The target is a phage baseplate plug family protein from Telmatospirillum sp. J64-1.

Target sequence: MSFYDIPLSGLPESFTIRLGGQDYRLTLRWCDAPEGGWLLDLAEAEGATLAAGLPLLPGVDLLAGHAHLGVGGKLWCHSPGGLPPGPGDLGTSAQLIFETDDEEDMP

The site lies mainly on the strands and connecting loop near the target's N terminus, with a smaller part near its C terminus. It is addressed by a minibinder of 81 residues.

Starting binder sequence: SFFPSINARGAMRLAGRVTVVELEPIEGDTRVVILTVEASPEAVDRAFDRLRRQYPGFEIEMTILAVDGNTTVVRVRYRPR

All structures and binding outcomes described here are computed, not measured. In the starting model, binder T19 and V21, in the first strand, form backbone hydrogen bonds with target T16, and binder I26 pairs likewise with target F3. The binder's N-terminal loop and first helix reach target S9, E13 and Q95, while its S5, R31 and Y78 make polar contacts with target D5. Each trial introduces substitutions into the best binder so far, called the reference, and is compared with it.

The first trial makes V21→N in the first strand, and the predicted association is disfavored relative to the reference. Valine rests against target P7, F15 and I17 while its backbone pairs with target T16. Asparagine holds none of these contacts steadily, probably because a polar amide is a poor fit for a nonpolar patch.

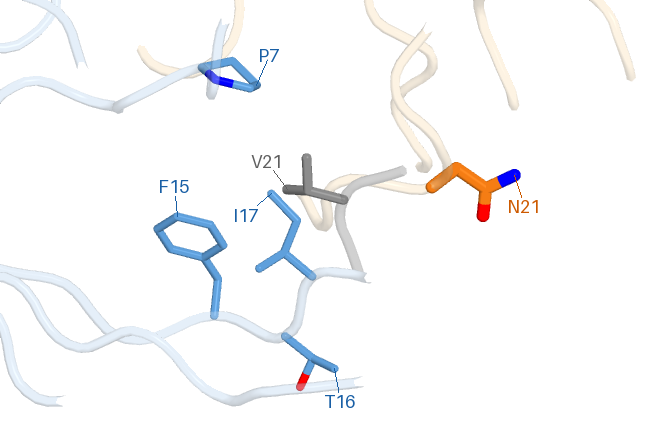
Binder V21→N is shown with target P7, F15, T16 and I17, with the old side chain in gray, the new one in orange and target residues in blue. In every panel, a dashed line is a polar contact in that particular model; the text follows the consensus of the predictions, so the two can differ.

At the adjacent position, V20→Y is predicted to improve affinity greatly. Valine only grazes target T16, whereas tyrosine lies against both T16 and D23 of the target and forms a hydrogen bond to the latter. The gain plausibly comes from a ring that spans the gap and presents a hydroxyl to the carboxylate. This variant becomes the reference.

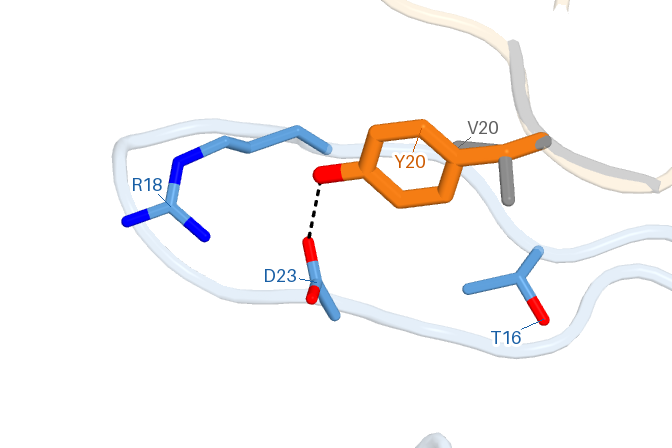
Binder V20→Y is shown with target T16, R18 and D23.

Combining P4→V in the N-terminal loop with V21→E gives a large decrease in computed binding. Binder P4 had only brushed target Q95, but V21 had covered the nonpolar patch and paired with the backbone of target T16 and R18. The variant cannot be placed reliably on the target, so its contacts are unknown. The cost of burying a carboxylate is a likely cause, although the two substitutions are not separated.

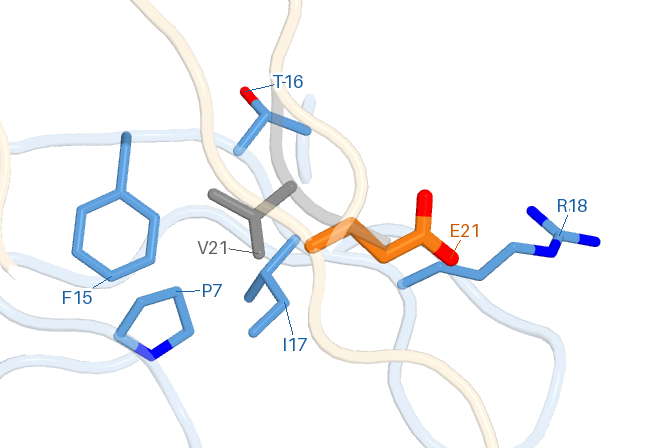
Binder V21→E, with the variant superposed on the earlier design's pose, is shown with target P7, F15, T16, I17 and R18.

The verdict on P25→K, in the loop after the first strand, is sharply reduced predicted binding. Proline contacts target S2 and Y4, and lysine retains only Y4. Some contacts form elsewhere, but the hydrogen bonds from binder F3 to target Q95 and from binder S5 to target D5 disappear. These distant changes suggest that the rigid proline helps set the binder's overall placement.

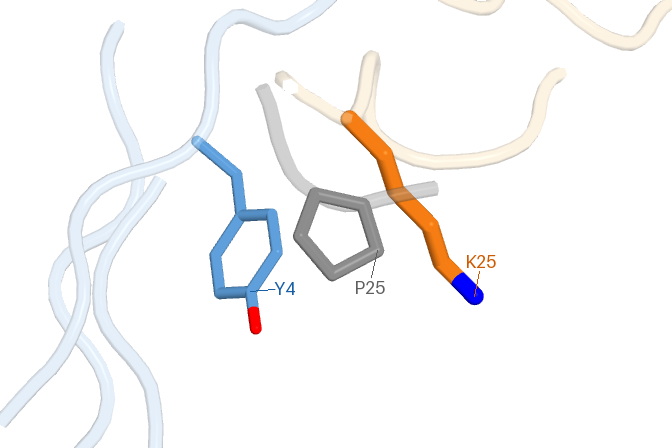
Binder P25→K is shown with target Y4, with the old binder superposed on the new pose.

With I6→V in the N-terminal loop, the modelled association is on par with the reference. Isoleucine makes only a glancing contact with target G91, so the shorter valine, which has no stable partner, appears to give up little.

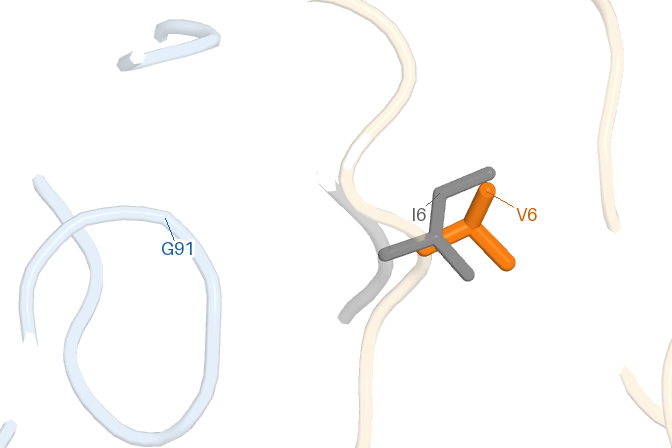
Binder I6→V is shown with target G91.

In the same loop, F3→M is expected to leave affinity as it is. Both residues form a hydrogen bond to target Q95 through the binder's backbone, an interaction that need not depend on the side chain.

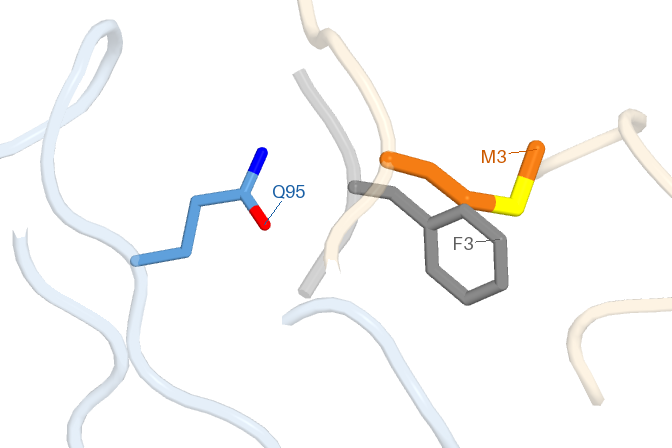
Binder F3→M is shown with target Q95.

Pairing N7→D in that loop with R13→T in the first helix produces no appreciable change in computed binding. Asparagine contacts target S9 and T92 and bonds to the S9 backbone, while aspartate merely skims target L8 and S9. Threonine loses the arginine's faint contacts with target S9 and L11. A new hydrogen bond from binder R9 to the backbone of target P7 may compensate, or the lost contacts may be worth little.

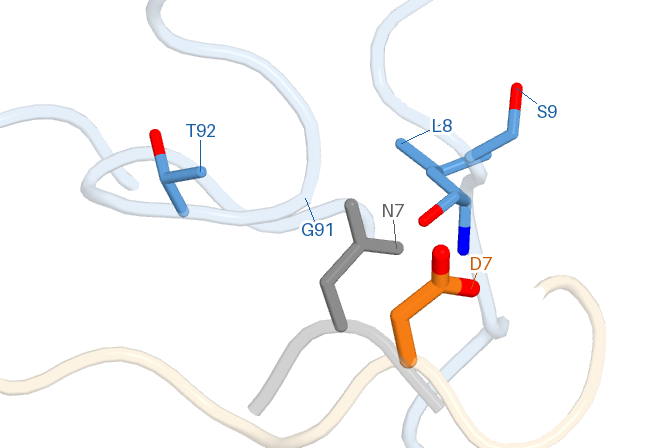
Binder N7→D is shown with target L8, S9, G91 and T92.

For F2→R near the N terminus together with Y20→R, the prediction is reduced binding. Binder position 2 loses its contact with target S93. At position 20, arginine forms a salt bridge with target D23 but brings its positive charge close to target R18, and the backbone bond between that residue and binder V21 is lost. Repulsion and lost ring packing may outweigh the salt bridge, though either substitution could contribute.

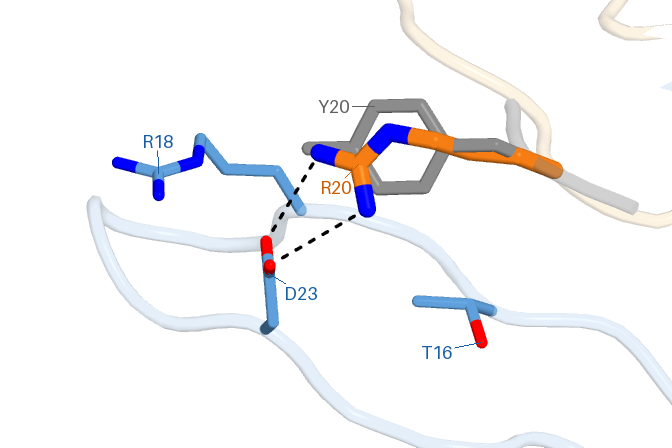
Binder Y20→R is shown with target T16, R18 and D23.

For the binder carrying S5→A in the N-terminal loop and R9→M in the first helix, predicted association is strongly favored over the reference. Alanine gives up a hydrogen bond to target D5 but stays against target Q95. Methionine gives up a salt bridge to target E13 but keeps the packing against target P7, L8, S9 and F15, and binder R13 gains a hydrogen bond to target S9. Methionine may cover this largely nonpolar surface without the cost of desolvating a charge, but neither substitution can be credited alone. Both are carried into the new reference.

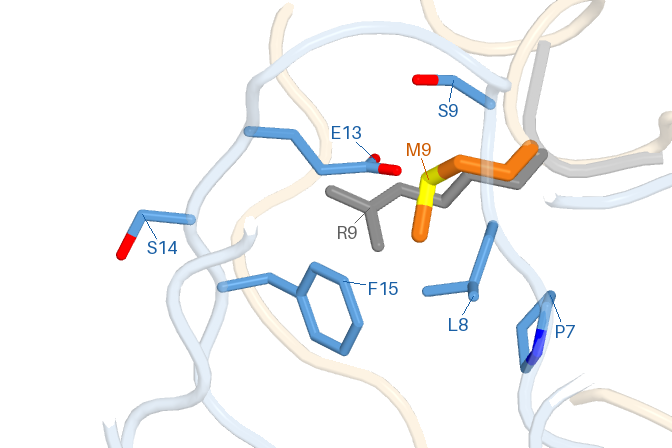
Binder R9→M is shown with target P7, L8, S9, E13, S14 and F15.

The substitution F3→P leaves modelled affinity essentially where it was. The backbone hydrogen bond to target Q95 survives, as it did with methionine. Since proline has no amide hydrogen, the bond presumably uses its carbonyl oxygen.

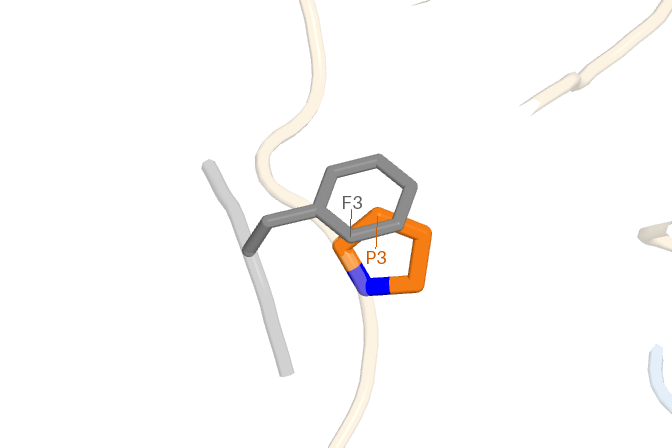
Binder F3→P is shown, with no target residue near enough to draw.

With Y20→A, computed binding decreases. Alanine scarcely reaches target F15 and T16 and loses both the packing and the hydrogen bond at target D23. Binder V21 again loses its backbone bond to target R18, although binder R13 gains contacts with target L11 and P12. Together with the valine and arginine variants, this suggests that position 20 benefits from a long, uncharged side chain that also supports the neighboring strand pairing.

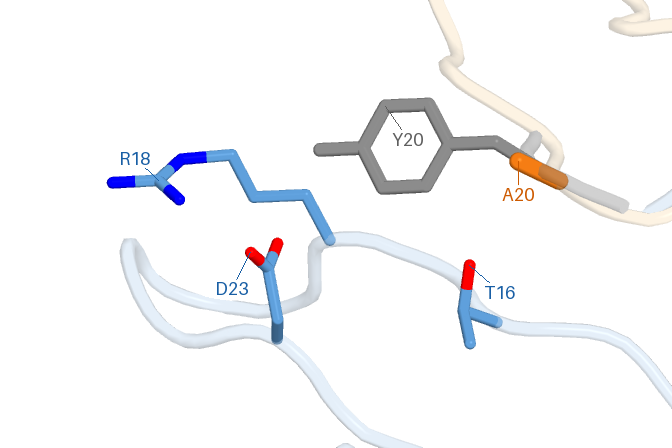
Binder Y20→A is shown with target T16, R18 and D23.

The verdict on E27→R, in the loop after the first strand, combined with E59→R in the third strand, is unchanged predicted binding. Neither position engages the target steadily with either charge. The hydrogen bond from binder R31 to target Q95 is lost without evident cost.

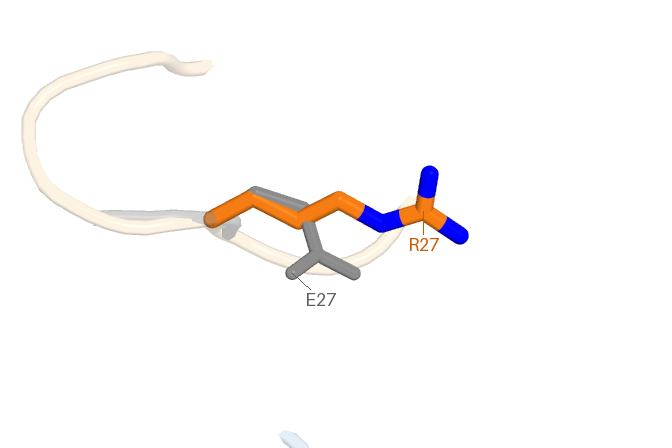
Binder E27→R is shown, with no target residue within drawing range.

When I6→P accompanies E27→R, the modelled association again matches the reference. Proline, like isoleucine, only brushes target G91, and binder position 27 still has no lasting partner. Binder A5 loses its contact with target Q95, apparently a minor one.

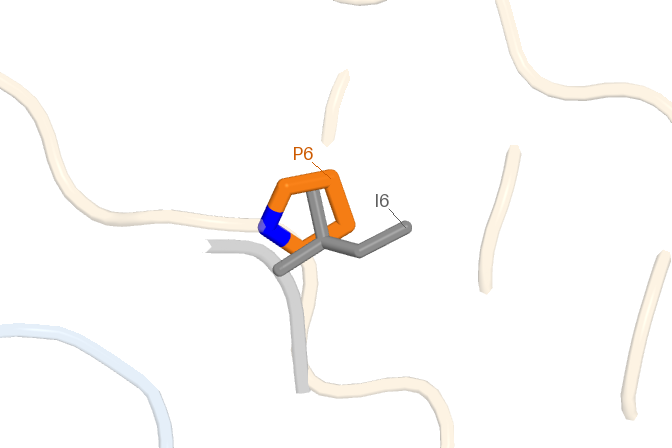
Binder I6→P is shown, with no target residue close enough to include.

Together, A5→I in the N-terminal loop and L23→A in the first strand are predicted to leave affinity about the same. Isoleucine adds target G91 and T92 to the existing contact with Q95. At binder position 23, leucine had lain across target Y4, D5, I6 and I17, and alanine retains only Y4. A gain at one position may offset a loss at the other, so the trial does not show that the leucine is dispensable.

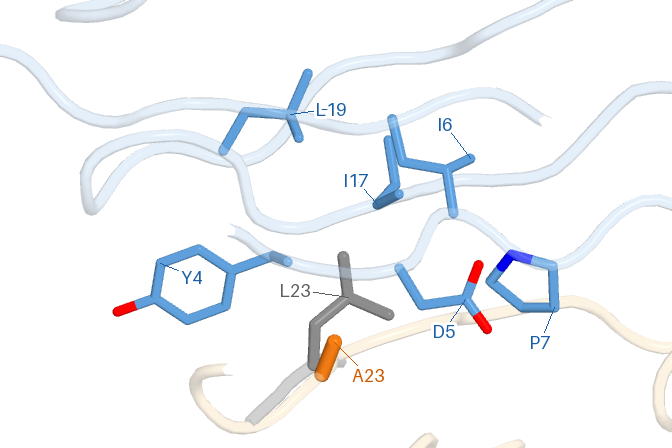
Binder L23→A is shown with target Y4, D5, I6, P7, I17 and L19.

Made alone, E27→R brings no clear change in computed binding. Neither side chain holds a steady contact with the target, in agreement with both paired trials, and binder N7 loses its contact with target T92 to no apparent effect.

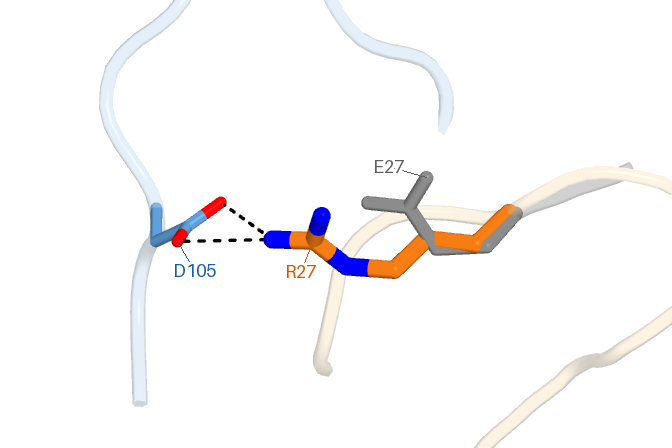
Binder E27→R is shown with target D105.

For Q54→E in the second helix, the prediction is unchanged binding. Neither the amide nor the carboxylate has a persistent partner on the target, which probably explains why the added charge is tolerated.

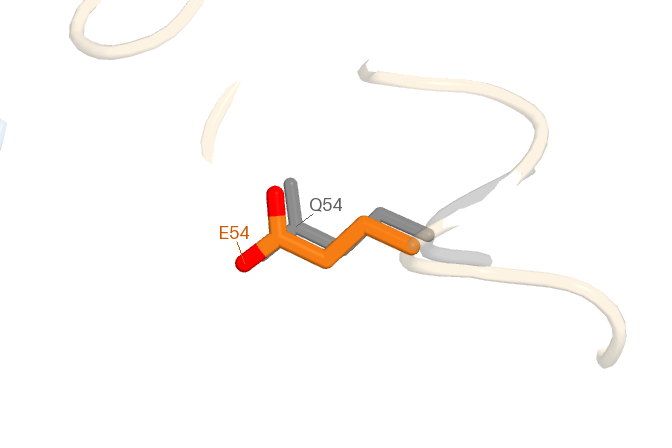
Binder Q54→E is shown, with no target residue near enough to appear.

The best design overall carries S5→A, R9→M and V20→Y. It is predicted to bind far better than the starting design, and its interface is modelled with confidence.

Final binder sequence: SFFPAINAMGAMRLAGRVTYVELEPIEGDTRVVILTVEASPEAVDRAFDRLRRQYPGFEIEMTILAVDGNTTVVRVRYRPR

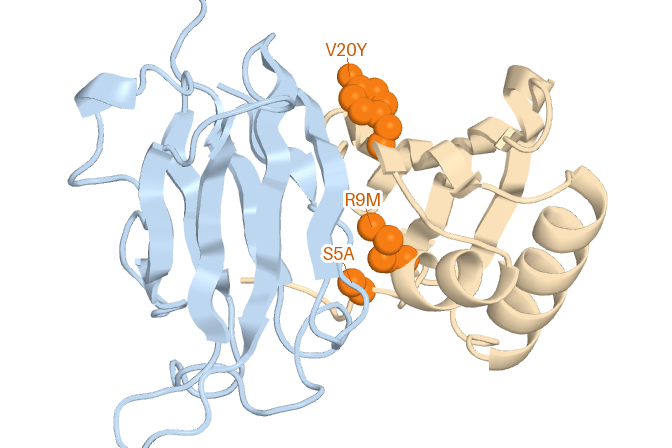
The whole final complex is shown with the target in pale blue, the binder in pale orange and the side chains that differ from the start as orange spheres.

Against this target, the predictions favor an interface built on backbone pairing, with binder T19 and V21 along target T16 and R18, and binder I26 against target F3. Binder position 21 is best served, among the residues tried, by the compact, nonpolar valine over target P7, F15 and I17. Position 20 favors a tyrosine that reaches target D23, and position 25 favors proline over lysine. Methionine at position 9, against target P7 and F15, is favored in combination with alanine at position 5. Binder L23 adds nonpolar packing, and binder R31 and Y78 provide polar partners for target D5, although none of these three is tested in isolation.

The substitutions tried at binder positions 3, 6, 7, 13, 27, 54 and 59 make little predicted difference. What the predictions disfavor is a polar or charged residue at position 21, a small one at position 20, lysine in place of the proline at position 25 and, less certainly, a positive charge beside target R18.